# Replacements in a nanobody directed at Enterococcus DhaM

The target is DhaM from Enterococcus, the phosphoryl donor subunit of dihydroxyacetone kinase. Its site is a largely helical surface of hydrophobic and acidic residues, bordered by a strand and loops.

Target sequence: MNGILLVSHSKKITDGLKEMIEEMIGTDSKASIYSLGGMEDGRLGTSATKILDGIQECKDFRNIFIFCDIGSAVLSAEVAIEMASEELLKKIMLIDAPLVEGAFTVSVQASVMNSKEDILKDILSYY

Starting binder, a 125-residue nanobody (VHH): QVQLVESGGGVVQTGDSLMLSCTVSGHISDYYVLGWFRQTPRKQREFVAAISSTDGITIYGNSVKGRFTVSRDNAKNMVYLRMNSLKPEDTAVYFCAVLEIEVIRGVKLRRKSYWGQGTQVTVSS

Folding the sequences together gives this model.
Amino acid sequence: MNGILLVSHSKKITDGLKEMIEEMIGTDSKASIYSLGGMEDGRLGTSATKILDGIQECKDFRNIFIFCDIGSAVLSAEVAIEMASEELLKKIMLIDAPLVEGAFTVSVQASVMNSKEDILKDILSYY
Amino acid sequence: QVQLVESGGGVVQTGDSLMLSCTVSGHISDYYVLGWFRQTPRKQREFVAAISSTDGITIYGNSVKGRFTVSRDNAKNMVYLRMNSLKPEDTAVYFCAVLEIEVIRGVKLRRKSYWGQGTQVTVSS
Repeated sequence: MNGILLVSHSKKITDGLKEMIEEMIGTDSKASIYSLGGMEDGRLGTSATKILDGIQECKDFRNIFIFCDIGSAVLSAEVAIEMASEELLKKIMLIDAPLVEGAFTVSVQASVMNSKEDILKDILSYY
Repeated sequence: QVQLVESGGGVVQTGDSLMLSCTVSGHISDYYVLGWFRQTPRKQREFVAAISSTDGITIYGNSVKGRFTVSRDNAKNMVYLRMNSLKPEDTAVYFCAVLEIEVIRGVKLRRKSYWGQGTQVTVSS
């Protein structure tokens, strides 16, 4: 299993992106998609704690890929990674790619692949 | 080596304001995050606030948003935490931290974090 963590200032953006990806790859694939945009209560903003909770839900997964839209989303993800246990850090990859395009590309590969090197090969080729 | 020294802690009353300071010294890479964390004896370390070294964007923990403000003075190598409307639940040891981030082929990886010794803040009822 691979975790795909979507972070944006808007929960609605990450909910919509999750829905779009799941239409493509199905909900019974090797990739699990997590909508982590917005604050815990659904307000606009980002929450390092919410992102950390998403990381913890993926603790038994092979790889955890995080995608962010802009500024404070990236900062929140970076803080969440720091708060994660040392054991999880080797599985977590914060991908410096556009949120929609990057998450979509990696989700497709992660739905059928297990190796982080293979999964990320296509995104590195395009960017 | 990086050293962080917090100051400004103390005992205050509910509703008071307090400003914490952190002096950052030593050599740091160009890409890092400056943060404030707090801890009580029985809990995991809680995120309070952070500021990016490059663009000054800030984020806050939900329990402190609207009451606390993080800022930085790059010329003085200082980071500050202004705490307003303090509550007894804000009582903790407050830590300043530097989170170094490495970027390899478009992947951000945690490199190393540096922590101060902490400063005690106690908010009386």

Numbering is sequential along each chain and follows no antibody scheme. All structures and outcomes here are computed predictions, not laboratory measurements. Each round makes replacements in the template, the best binder so far, and is compared with it.

## Round 1: I59W and K108R

In CDR2, I59 rests against target S72, L75, S76 and V79. In CDR3, K108 forms a salt bridge with target E78, and both packs against and shares a backbone hydrogen bond with target L94. The predicted binding call for the pair is a large loss. No reliable complex emerges. Tryptophan may be too bulky for this helical surface, although neither replacement is tested alone.

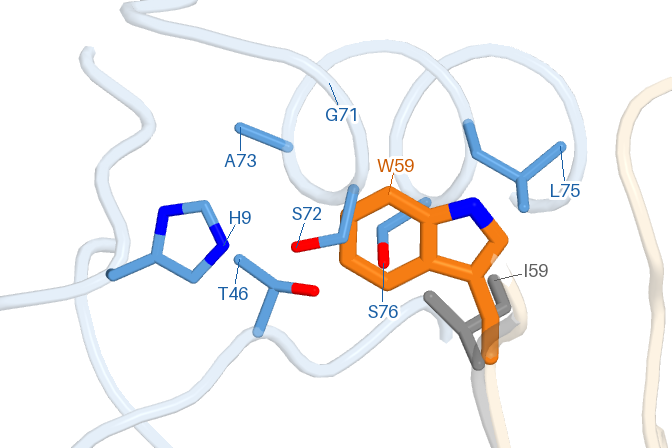
I59W laid onto the template's pose, with the old side chain gray, the new one orange and target residues, including S72, L75 and S76, blue. Here and below, any dashes link polar atoms that lie close in one sampled model; the text counts only contacts that most of the models share.

## Round 2: I59V and V107I

These replacements shorten I59, on the target helix, and enlarge CDR3 residue V107, which touches target M93 and I95. With both, the modelled affinity stays about where it was, and the template is kept. V59 retains target S72 and L75 but releases S76 and V79, while I107 adds target L124. The lost and gained packing may offset each other.

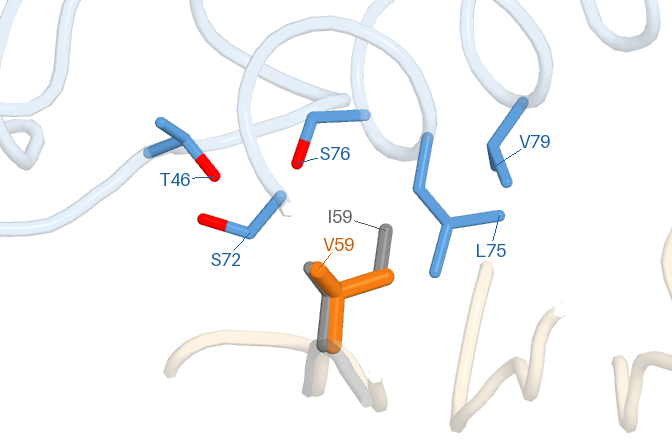
I59V beside target S72, L75, S76 and V79.

## Round 3: I101H and S113L

In CDR3, I101 lies against target E78, and S113 hydrogen-bonds to target E82. Introduced together, the replacements give a predicted affinity that is severely compromised. The binder cannot be placed with confidence. Leucine lacks serine's hydroxyl and histidine is more polar than isoleucine, so either could be responsible.

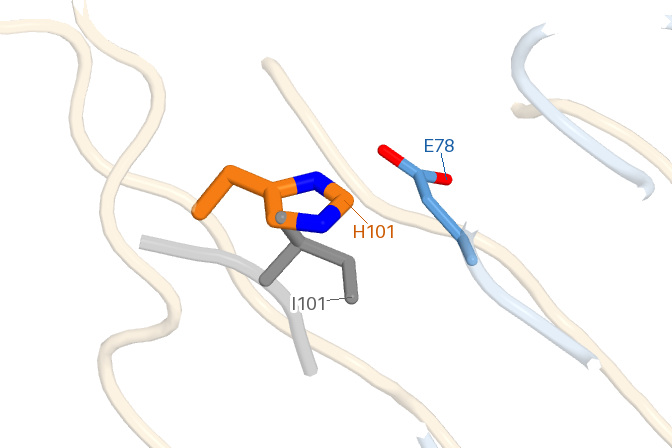
I101H beside target E78.

## Round 4: V33I and R105L

V33 in CDR1 contacts target L75 and E78, whereas R105 in CDR3 only grazes target L124. For this pair, binding is expected to fall. Both new side chains keep the same partners, so the contacts do not explain the decline.

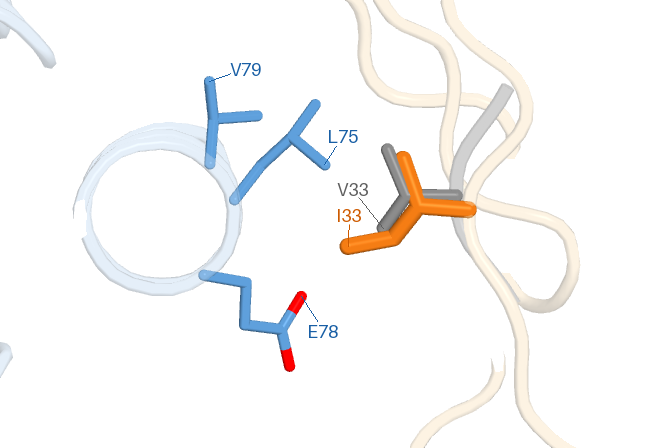
V33I beside target L75, E78 and V79.

## Round 5: I51D, L99Y and K108M

I51 in CDR2 brushes target L75, L99 in CDR3 leans on target E82, and K108 pairs with target E78. Should all three replacements be made, recognition of the target is predicted to deteriorate sharply. No dependable binding mode is found. Methionine cannot form the salt bridge, and aspartate may disturb a normally buried nanobody position, but the effects cannot be separated.

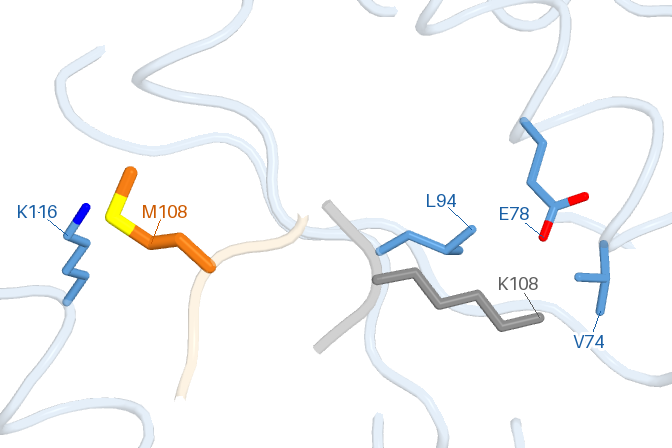
K108M laid onto the template's pose, near target V74, E78 and L94.

## Round 6: V33I and I101V

V33 and I101 both meet target E78, and V33 also touches target L75. The computed binding call is a loss. I33 keeps its partners, but V101 hardly reaches target E78, and the salt bridge from binder R110 to target E86 disappears. A shorter side chain at 101 may leave CDR3 less well supported.

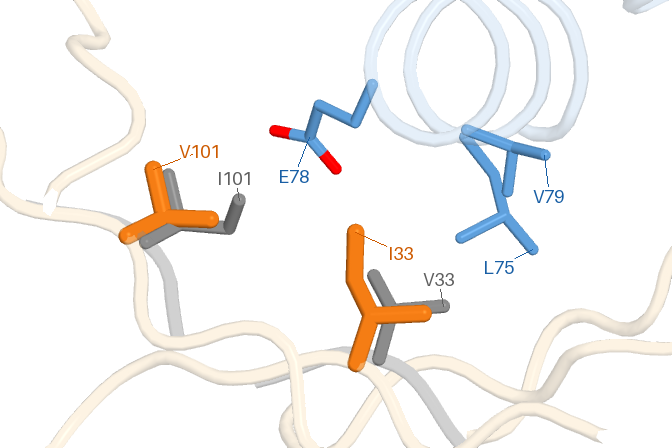
V33I and I101V near target L75, E78 and V79.

## Round 7: Y31T and L99Y

Y31 in CDR1 packs against and hydrogen-bonds to target E78, while L99 contacts target E82. With these replacements, the predicted affinity falls. Y99 still meets target E82, but T31 makes no lasting contact. Threonine is probably too short to supply the hydrogen bond, though a cost from Y99 remains possible.

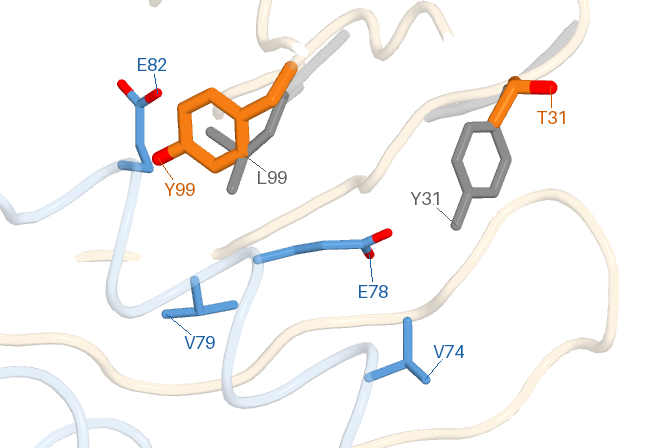
L99Y and Y31T near target V74, E78, V79 and E82.

## Round 8: I59S and K108M

I59 covers the target helix around L75, and K108 engages target E78 and L94. Placed in the binder, the two replacements leave its computed affinity greatly weakened. The binder has no well-defined position. Serine offers little hydrophobic surface and methionine has no charge, so two separate anchors may suffer at once.

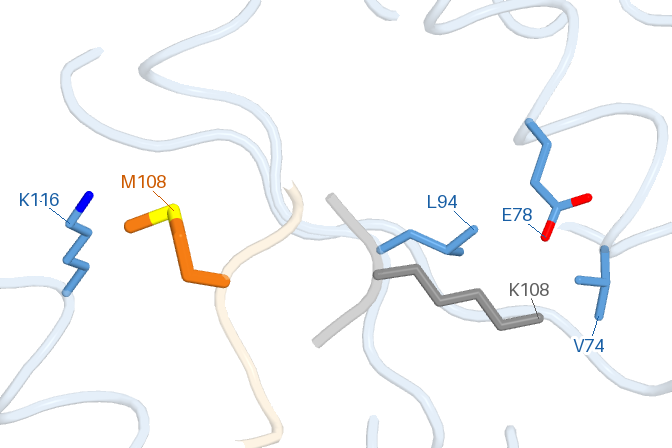
K108M superposed on the template's pose, beside target V74, E78 and L94.

## Round 9: S52W and K108L

S52 in CDR2 lightly touches target L75, while K108 supplies a countercharge to target E78. For this combination, binding is expected to fall steeply. No convincing complex is obtained. Leucine cannot replace the ionic interaction, and tryptophan may crowd the helix.

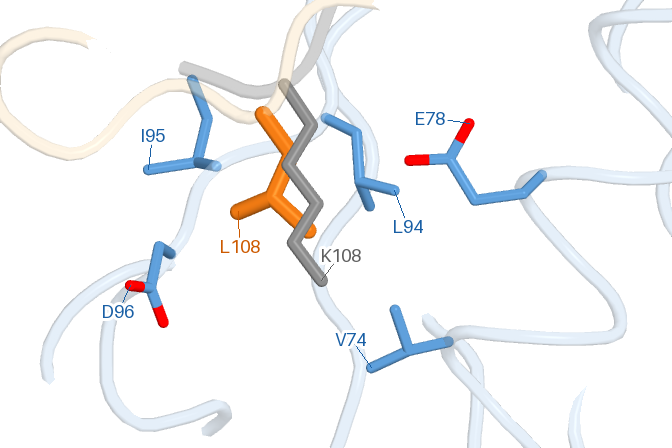
K108L near target V74, E78, L94 and D96.

## Round 10: A50V and I59A

A50 in CDR2 sits at the limit of contact with target L75 and V79, both of which I59 covers. Should these replacements be made, modelled recognition will deteriorate greatly. The bound arrangement is uncertain. Alanine presumably gives up much of the packing at 59, and added bulk at 50 may obstruct more than it compensates.

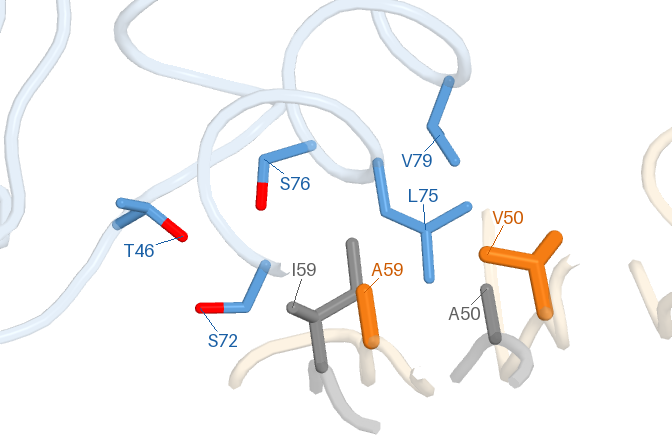
I59A and A50V beside target S72, L75, S76 and V79.

## Round 11: I59T, I101V and L109V

I59 lies on the patch around target L75, I101 meets target E78, and L109 in CDR3 skims target I92. The predicted binding call for the three is a large loss. No trustworthy placement results, and the starting design remains the template. Added polarity at 59 and reduced reach at 101 are plausible causes.

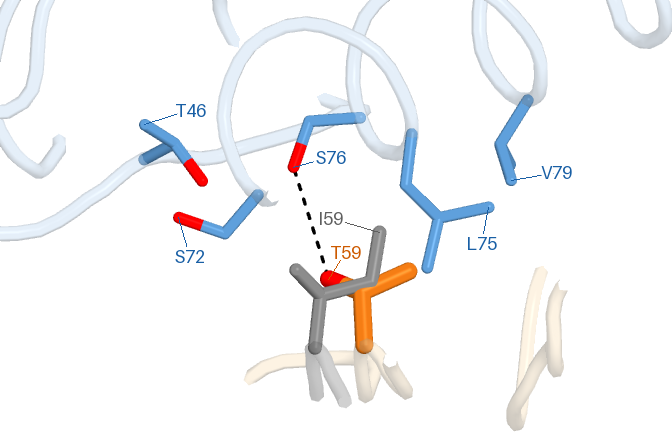
I59T beside target S72, L75, S76 and V79.

## Round 12: I101W and G106L

I101 contacts target E78, while G106 in CDR3 shares a backbone hydrogen bond with target D96. With this pair, the predicted affinity rises, and both replacements enter the template.

W101 spans target E78 and I81. L106 preserves the backbone bond and adds packing against target I123, L124 and Y127. Nearby, binder R105 settles against target L124, while binder V107 loses target I95. Wider hydrophobic coverage probably explains the gain, although either replacement could account for it.

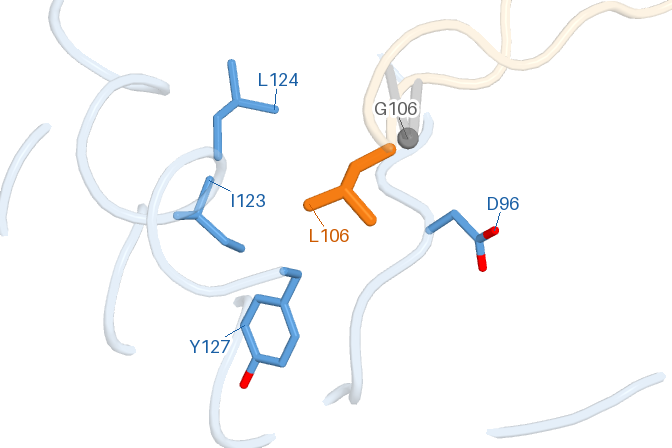
G106L beside target D96, I123, L124 and Y127.

## Round 13: V33I, V107I and K108R

In the new template, V33 touches target L75 and E78, V107 touches target M93, and K108 engages target E78 and L94. Introduced together, the replacements give a modelled affinity that is improved, and all three are carried forward.

I33 keeps its partners, and I107 adds target L124. R108 retains lysine's interactions, packs against target V74 and D96, and gains a salt bridge to the latter. Binder L106 also gains packing with target D96, while framework W115 leaves target E82. Arginine's broad charged group may help by linking the acidic residues. Each replacement appeared earlier in a neutral or unfavorable round, which suggests that the accompanying changes matter.

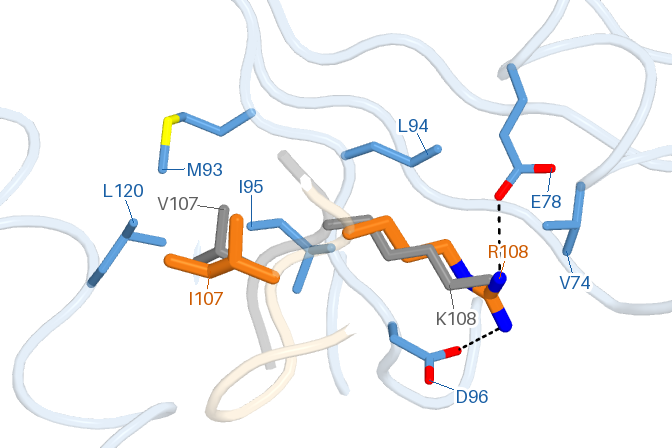
K108R and V107I near target V74, E78, M93, L94 and D96.

## Round 14: T58V and I59M

T58 in CDR2 makes glancing contact with target L75, and I59 lies across target S72, L75, S76 and V79. For these replacements, binding is expected to fall sharply, so the template stands. V58 remains peripheral, M59 loses target S72, and binder S52 no longer packs against target L75. Flexible, unbranched methionine may seat CDR2 less well, although T58V could contribute.

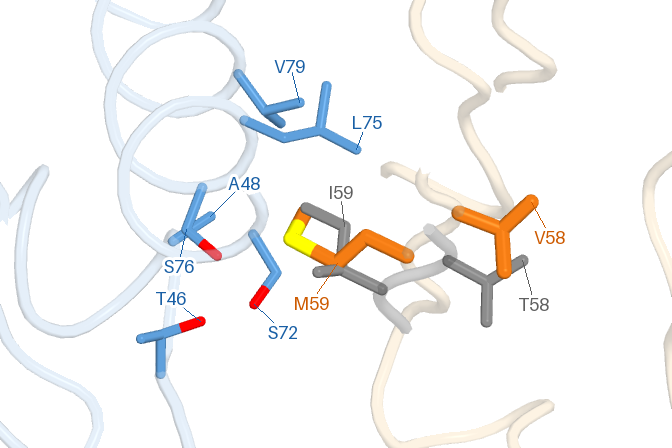
I59M and T58V beside target S72, L75, S76 and V79.

## Round 15: L99F and V103K

In CDR3, L99 rests on target E82, and V103 scarcely reaches target D96. Should both replacements be made, recognition is predicted to improve, and they join the template.

F99 keeps the contact with target E82, while K103 packs against target D96 and forms a salt bridge with it. Binder W101 gains a hydrogen bond to target E82 and contact with target L94, whereas binder L106 loses its packing against target D96. The added charge pairing and a better-seated tryptophan may both help, but neither replacement is isolated.

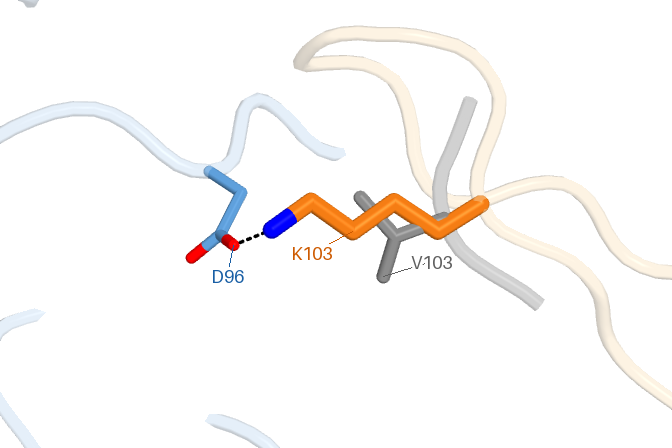
V103K beside target D96.

## The final design

The best design overall comes from round 15 and carries V33I, L99F, I101W, V103K, G106L, V107I and K108R. Its predicted binding is far better than that of the starting nanobody, and its interface is modelled with confidence.

Final sequence: QVQLVESGGGVVQTGDSLMLSCTVSGHISDYYILGWFRQTPRKQREFVAAISSTDGITIYGNSVKGRFTVSRDNAKNMVYLRMNSLKPEDTAVYFCAVFEWEKIRLIRLRRKSYWGQGTQVTVSS

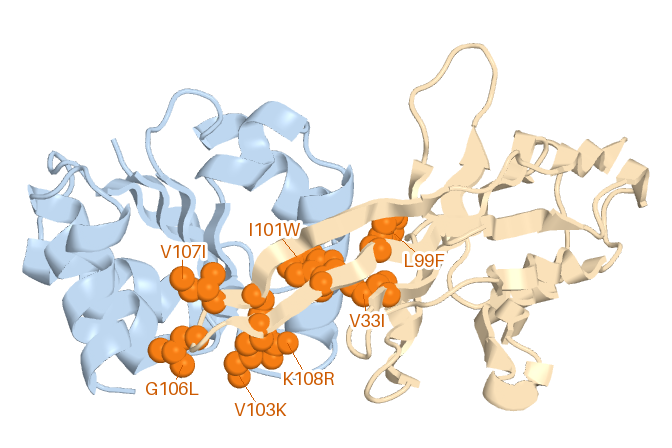
The whole final complex, with the target pale blue, the binder pale orange and side chains that differ from the start as orange spheres.

## What the predictions favor against DhaM

Because replacements always come in groups, these preferences are inferences. Along the target helix from S72 to M83, the predictions favor fitted hydrophobic packing, supplied by binder I33, I57 and I59 and framework F37 and F47. Position 59 appears to need a branched aliphatic side chain, either isoleucine or valine.

The target's acidic residues favor positive charges and hydrogen-bond donors. Binder R108 bridges target E78 and D96, K103 pairs with target D96, and R110 pairs with target E82 and E86. Binder Y31 hydrogen-bonds to target E78, as W101 and S113 do to target E82.

Elsewhere in CDR3, the favored design has phenylalanine at 99, tryptophan at 101, and aliphatic residues at 106 and 107 that reach the patch around target L124. It also keeps the backbone hydrogen bonds to target L94 and D96.

The predictions disfavor combinations that neutralize binder position 108, shorten 31, put valine or histidine at 101, or place alanine, a polar residue, methionine or tryptophan at 59.